A binder to this site on bacterial probable cold shock protein A faces a mixed chemical problem. Exposed aromatic rings lie beside flexible, positively charged side chains and glycine-containing loops, so covering the nonpolar surface also means finding partners for polar groups that would otherwise face water.

Target sequence: MTITGTVKWFNAEKGFGFIARADGPDVFVHYSGIIGQGFRSLAEDDRVQFEISQGKRGPQAVQVQRVEATVGAAAGSSDSG

Starting antibody Fv: VH: EVQLVQSGAEVKKPGASVKVSCKASGYTFTNHAYYWVRQAPGQGLEWIGEIDLALRTINFNEKFKSRATLTVDTSTSTAYLELSSLRSEDTAVYYCARTGPEPYWGQGTLVTVSS VL: DIQMTQSPSSLSASVGDRVTITCKASQNVYNSLAWFQQKPGKAPKGLIYSANTLQSGVPSRFSGSGSGTDFTLTISSLQPEDFATYYCQQDHYVPSTFGQGTKVEIK

In silico complex, binder last:
């Protein structure tokens, strides 16, 4: 089941952060759950879609990828993925 | 530079305990998780458990849960594995590793259990 | 527990050969897959993390691909220092588990 949310924070050194969603608690995201190539990170306020898996760290976001939908979004957004 | 330096080799009798240390340097100790893996002679790698200082969690392989203790001393940036009720099949090289995003391994500690 | 099955168990190759090692997980481990190199008497050395991300200081001839259950480590042009045993590891589920290893030998 695919869920949408907004990145609350992500700490690249620790390799994890949290995604806020409208209905429910914040969802833990580990760097290994982010889709892409190279170093995987997220930025505060990124809009994302993801699934939830029960892993060793409890419920966590997997298959995390950005959803780029807004007209007029600023140039220079994150290039991860 | 990231370094993990482990304590020296140990020889133990069955029924004893061993405590292996893993001293970290070159980074912020408390931002990471540390896991322990062993490798019996001629064998593959077996994960024992992990202590995650950033998330404040501990997880064990159920095989070792009753006999293994994972601790840290943040003042010395050192992780410890204690394994009790040793048997001859516990003879192995014991490794500590810092988990990702970039895992780094200690040099290993040979623990020999013999009567 | 998640079983990690590597193929082949061993291989012989010459310097300059392209070497491919596969790793299959018994369940979806997403991208929580790492590759390690181990030489006799030495600790494992990290090569690849998150299935496809090269660890700092590792030569670019190493690459990783795949996700979910099927993963591949590739050495594009084998060098003398690459003769070793290679392991995959999943770290999505407890316990974290390793493949049985693939020994790469000089032909």
């Amino acid at each position: 089941m695919t869920i949408t949310g907004t990145v609350k924070w992500f700490n690249a050194e620790k390799g994890f952060g949290f995604i806020a969603r409208a209905d429910g608690p914040d969802v833990f995201v580990h760097y290994s759950g982010i889709i892409g190539q190279g170093f995987r990170s997220l930025a505060e306020d990124d809009r994302v879609q993801f699934e939830i898996s029960q892993g060793k760290r409890g419920p966590q976001a997997v298959q995390v990828q950005r959803v780029e939908a807004t007209v007029g979004a600023a140039a220079g957004s994150s290039d991860s993925g | 530079e990231v370094q993990l330096v482990q304590s020296g080799a140990e020889v133990k009798k069955p029924g004893a305990s061993v405590k292996v240390s893993c001293k970290a340097s070159g980074y912020t100790f408390t931002n990471h998780a540390y896991y322990w893996v062993r490798q019996a002679p001629g064998q593959g790698l077996e994960w024992i458990g992990e202590i995650d200082l950033a998330l404040r969690t501990i997880n064990f392989n159920e095989k070792f849960k009753s006999r293994a203790t994972l601790t840290v001393d943040t003042s010395t940036s050192t992780a410890y594995l204690e394994l009790s009720s040793l048997r001859s099949e516990d003879t192995a090289v014991y490794y500590c590793a810092r988990t990702g995003p970039e895992p780094y391994w200690g040099q290993g500690t040979l623990v020999t259990v013999s009567s | 527990d998640i079983q990690m099955t590597q193929s082949p168990s061993s291989l012989s190759a010459s310097v300059g050969d392209r070497v491919t090692i596969t790793c299959k997980a018994s369940q979806n481990v997403y991208n929580s897959l790492a590759w390690f190199q181990q030489k006799p008497g030495k600790a494992p050395k990290g090569l690849i993390y998150s299935a496809n991300t090269l660890q700092s200081g590792v030569p670019s001839r190493f690459s990783g691909s795949g996700s979910g259950t099927d993963f591949t480590l590739t050495i594009s042009s084998l060098q003398p220092e690459d003769f070793a045993t290679y392991y995959c590891q999943q770290d999505h589920y407890v316990p974290s588990t390793f493949g049985q290893g693939t020994k790469v030998e000089i032909k």

All structures and binding outcomes here came from computed models of the complex, not from measurements. Residues are numbered sequentially along each chain rather than by an antibody scheme.

## Mutant 1: light-chain H92K

Predicted binding was unchanged by light-chain H92K in CDR-L3. Lysine kept the hydrogen bond to target S53 and the backbone pairing with target K56, but lost histidine's packing against target G55 and Q60. That packing appeared dispensable, and the starting design remained the current lead.

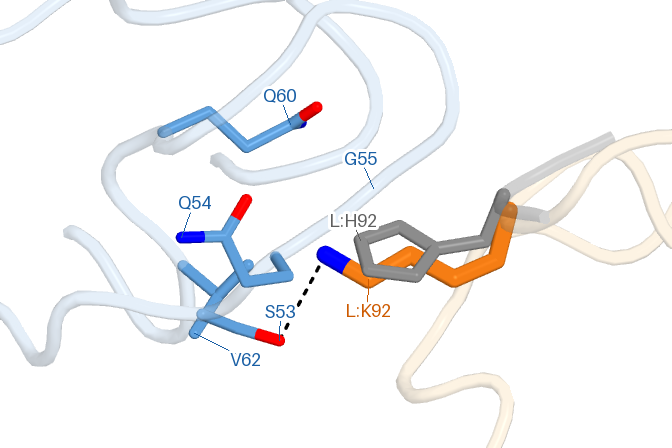
Light-chain H92K is shown with the old side chain gray, the new one orange, and target S53, G55 and Q60 blue. Dashes in these pictures mark polar contacts in a single prediction; the description keeps to bonds found in a majority of the models.

## Mutant 2: heavy-chain N59S, light-chain Y93F

Combining heavy-chain N59S in CDR-H2 with light-chain Y93F in CDR-L3 left predicted binding about the same. The asparagine had only grazed target K56, and serine made no persistent contact. Both aromatic rings stayed at the fringe of target Q54 and K56, so there was probably little to lose.

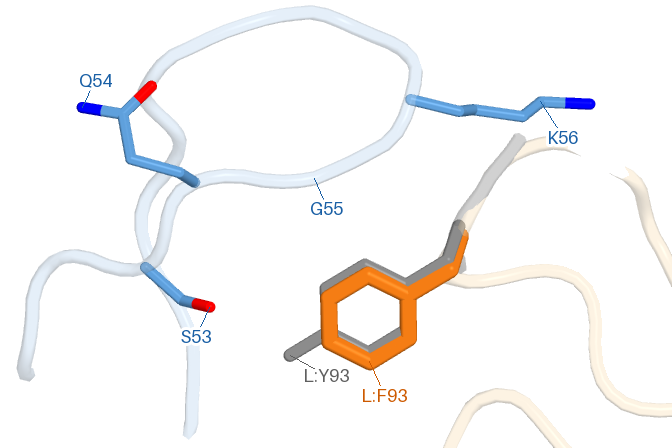
Light-chain Y93F is shown beside target S53 through K56.

## Mutant 3: heavy-chain N31I, light-chain Y30K

Heavy-chain N31I in CDR-H1 and light-chain Y30K in CDR-L1 together sharply reduced predicted binding. The asparagine had hydrogen-bonded to target E13 and rested against K14, while the tyrosine had covered target S53, V62 and Q63. The mutant could not be placed reliably on the target, and either substitution might have been responsible.

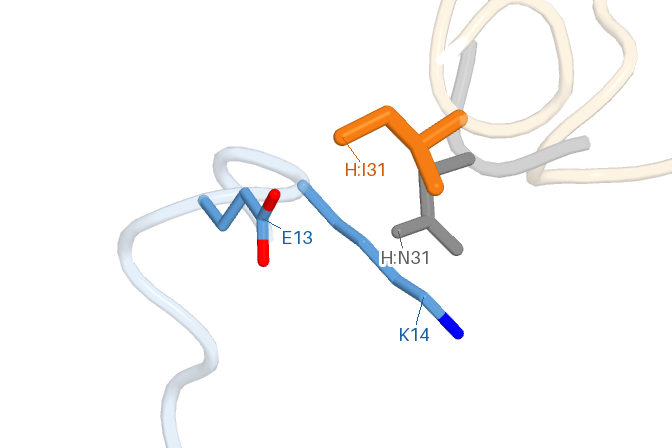
Heavy-chain N31I is shown with target E13 and K14.

## Mutant 4: heavy-chain A54N, light-chain N31Y

With heavy-chain A54N in CDR-H2 and light-chain N31Y in CDR-L1, predicted binding held steady. The new asparagine retained contact with target F16 and added a hydrogen bond to K14. The tyrosine turned glancing contacts into packing against target S32, I35 and R40, with a backbone hydrogen bond to S32. The contacts did not explain why these additions brought no gain.

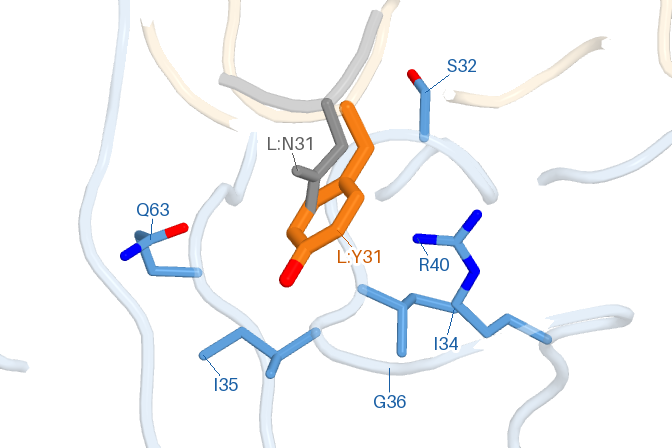
Light-chain N31Y appears among target S32, I35 and R40.

## Mutant 5: heavy-chain A54W

Heavy-chain A54W reduced predicted binding. Tryptophan lay against target F16 just as alanine had, with no new partner. Since asparagine had been tolerated in the previous pair, the much larger indole may have been hard to accommodate.

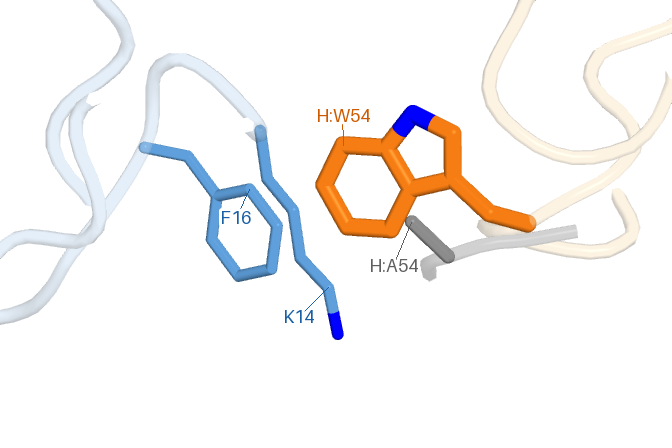
Heavy-chain A54W is drawn beside target K14 and F16.

## Mutant 6: heavy-chain P101Y

Predicted binding improved with heavy-chain P101Y in CDR-H3. Proline had rested only against target Y31. Tyrosine also reached target G15, F39 and R40, hydrogen-bonded to the R40 backbone, and used its own backbone to bond with target Y31. A broad ring with a polar tip apparently suited this patch of aromatic side chains and exposed backbone. This mutant became the current lead.

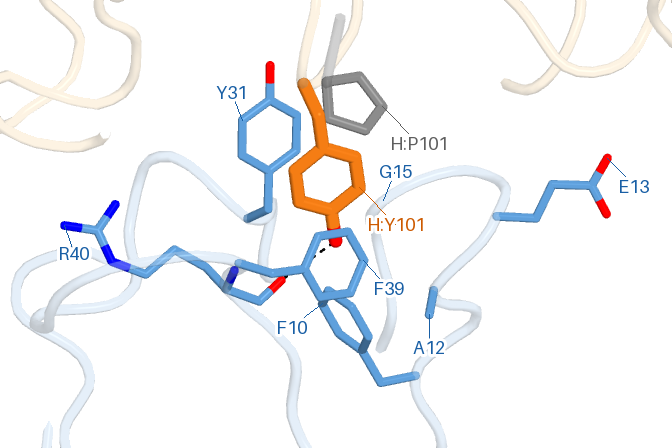
Heavy-chain P101Y is shown among target G15, Y31, F39 and R40.

## Mutant 7: heavy-chain Y101F

Removing the new hydroxyl through heavy-chain Y101F reduced predicted binding. Phenylalanine still met target G15, Y31 and F39, but lost both the packing against R40 and the hydrogen bond to its backbone. Because the two side chains differ by one oxygen, the comparison suggested that the hydroxyl itself contributed. Tyrosine was kept.

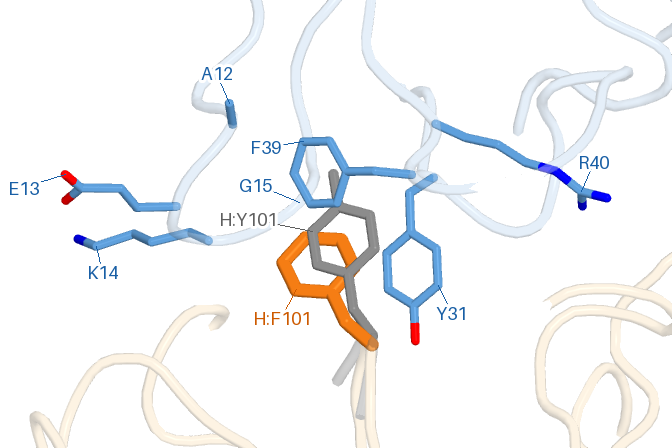
Heavy-chain Y101F is shown with target G15, Y31, F39 and R40.

## Mutant 8: light-chain Y49F

The framework substitution light-chain Y49F lowered predicted binding. Tyrosine had leaned against target Y31, whereas phenylalanine held no lasting contact. The hydroxyl may have supplied reach or helped position the ring, although no hydrogen bond to the target was seen.

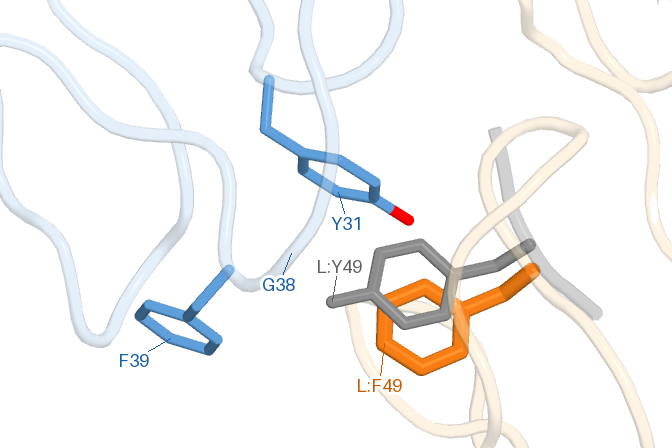
Light-chain Y49F appears near target Y31, G38 and F39.

## Mutant 9: light-chain N31Q

Light-chain N31Q in CDR-L1 improved predicted binding. Asparagine had merely brushed the target, but glutamine hydrogen-bonded to target R40 and the backbone of G36. One extra methylene probably brought the amide within range, making bonds that the tyrosine in mutant 4 had not. The substitution joined heavy-chain P101Y in the current lead.

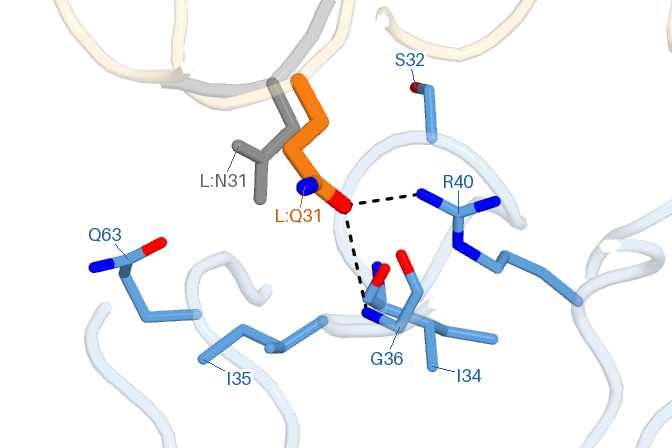
Light-chain N31Q is drawn with target I35, G36 and R40.

## Mutant 10: heavy-chain G100I, light-chain H92F

Pairing heavy-chain G100I in CDR-H3 with light-chain H92F in CDR-L3 gave improved predicted binding. Isoleucine traded glycine's backbone hydrogen bond to target Y31 for packing against target K14 and Y31. Phenylalanine kept histidine's contacts with target G55, K56 and Q60 and added Q54 and V62. It gave up the hydrogen bond to target S53, which light-chain Y30 now supplied.

Wider nonpolar coverage plausibly helped, but neither substitution was tested alone. Both were carried into the current lead.

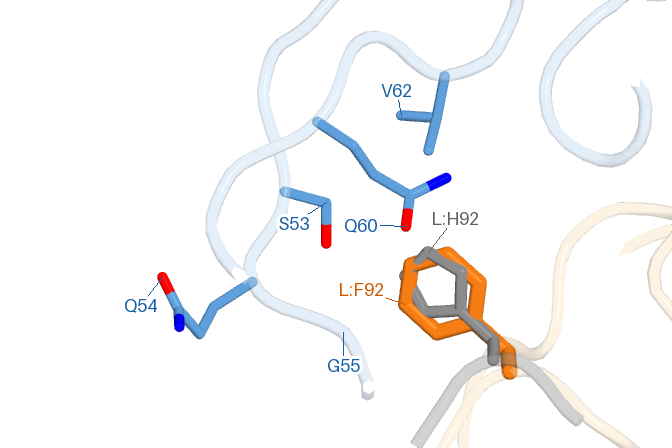
Light-chain H92F is shown beside target Q54, G55, Q60 and V62.

## Mutant 11: heavy-chain Y101P, light-chain Q31N

When heavy-chain Y101P and light-chain Q31N restored two starting residues, predicted binding was greatly reduced. Proline retained contact with target Y31 and F39 but lost tyrosine's hydrogen bonds to the backbones of target A12 and R40. Asparagine lost glutamine's bonds to target G36 and R40. Light-chain N52 and T53 also each lost a bond to this loop, suggesting that its contacts supported one another. The current lead stayed as it was.

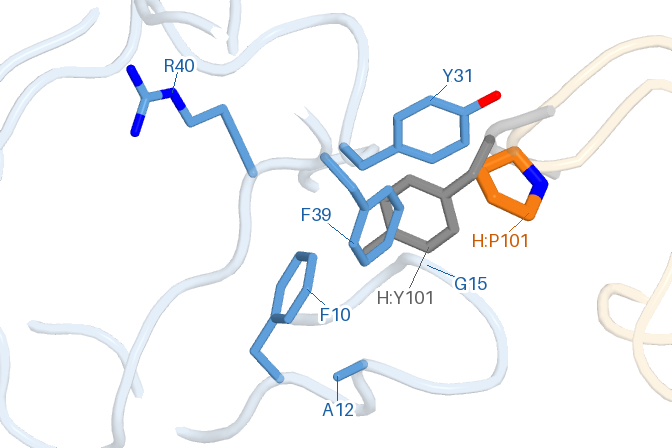
Heavy-chain Y101P is shown among target A12, Y31, F39 and R40.

## Mutant 12: heavy-chain N59W, light-chain D91W

Two tryptophans, heavy-chain N59W in CDR-H2 and light-chain D91W in CDR-L3, reduced predicted binding. The first replaced a marginal contact with packing against target K56 and R57 and a hydrogen bond to the K56 backbone. The second met target H30, Y31 and S32 but removed aspartate's salt bridges to K56 and R57. Heavy-chain Y101 also stopped packing against target R40. The added surface apparently could not repay these losses, though the two substitutions were not separated.

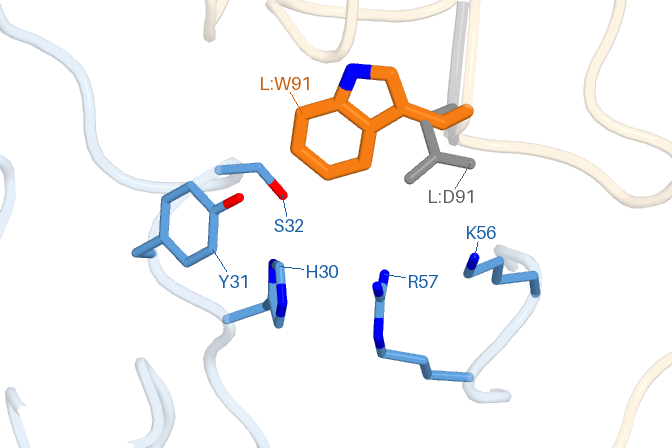
Light-chain D91W appears with target H30, Y31, S32, K56 and R57.

## Mutant 13: light-chain Y30G

After light-chain Y30G in CDR-L1, predicted binding fell. Glycine preserved neither tyrosine's hydrogen bond to target S53 nor its packing across target S53, V62 and Q63. The side chain therefore seemed useful, although glycine may also have loosened the antibody loop.

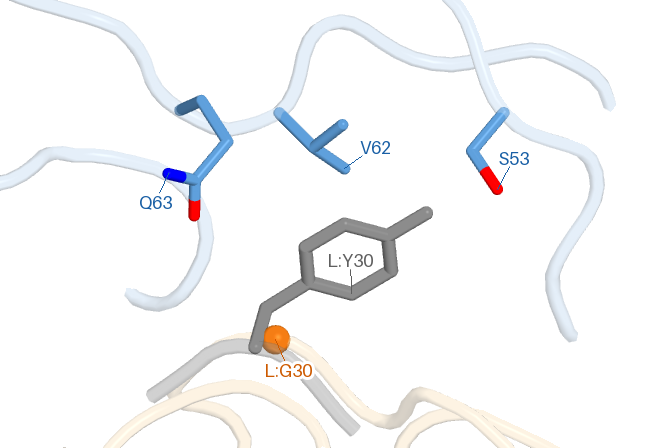
Light-chain Y30G is drawn beside target S53, V62 and Q63.

## Mutant 14: heavy-chain E50K and L55H

Heavy-chain E50K and L55H, both in CDR-H2, caused a large reduction in predicted binding. Glutamate had formed a salt bridge with target K56, and leucine had nestled against target F16, F28 and R57. No trustworthy arrangement of the complex emerged, so charge repulsion and a poorer hydrophobic fit remained only possible explanations.

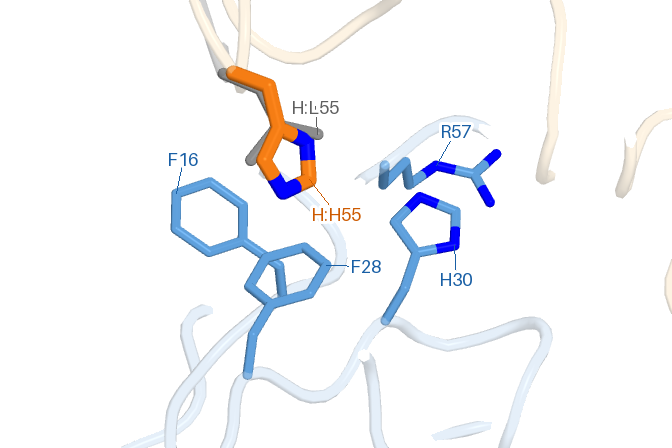
Heavy-chain L55H, overlaid on the earlier design's pose, is shown with target F16, F28, H30 and R57.

## Mutant 15: light-chain V94L

Light-chain V94L in CDR-L3 made no appreciable difference to predicted binding. Valine and leucine both lay against target K56, and the extra carbon found no further partner. Valine was retained.

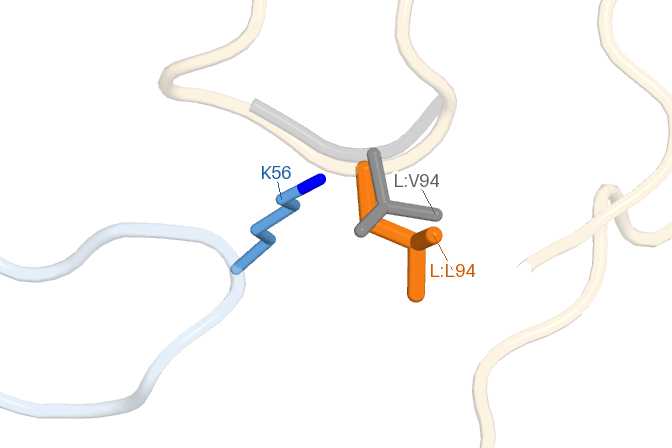
Light-chain V94L is shown next to target K56.

## The final design

Mutant 10 was the best overall, carrying heavy-chain G100I and P101Y with light-chain N31Q and H92F. Its predicted binding was greatly improved over the start, and its interface was modelled with confidence.

Final sequence: VH: EVQLVQSGAEVKKPGASVKVSCKASGYTFTNHAYYWVRQAPGQGLEWIGEIDLALRTINFNEKFKSRATLTVDTSTSTAYLELSSLRSEDTAVYYCARTIYEPYWGQGTLVTVSS VL: DIQMTQSPSSLSASVGDRVTITCKASQNVYQSLAWFQQKPGKAPKGLIYSANTLQSGVPSRFSGSGSGTDFTLTISSLQPEDFATYYCQQDFYVPSTFGQGTKVEIK

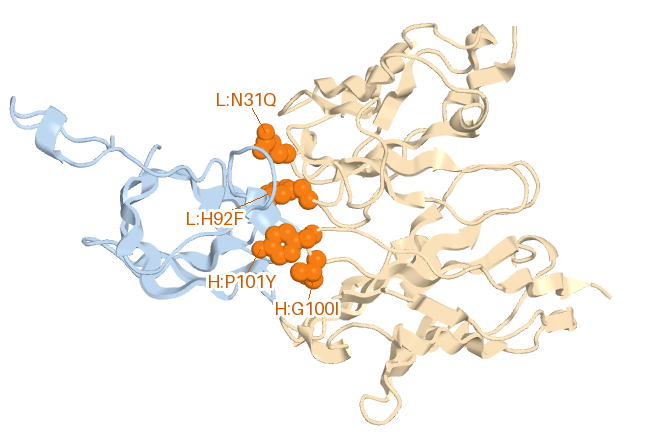
The final complex is shown with the target pale blue, the binder pale orange, and side chains that differ from the start as orange spheres.

## What this target wants

The predictions favored side chains able to hydrogen-bond to the target loop from G36 to R40: tyrosine at heavy-chain 101, whose ring also covered target Y31 and F39, and glutamine at light-chain 31. Hydrophobic heavy-chain I100 and light-chain F92 were favored as a pair, and the tyrosines at light-chain 30 and 49 were worth keeping.

The best model also matched target K56 and R57 with the acids at heavy-chain 50 and light-chain 91, and covered target F16 and F28 with heavy-chain L55, although these positions were tested only in double mutants. The predictions argued against giving up those acids, removing the hydroxyl at heavy-chain 101 or light-chain 49, and placing tryptophan at heavy-chain 54.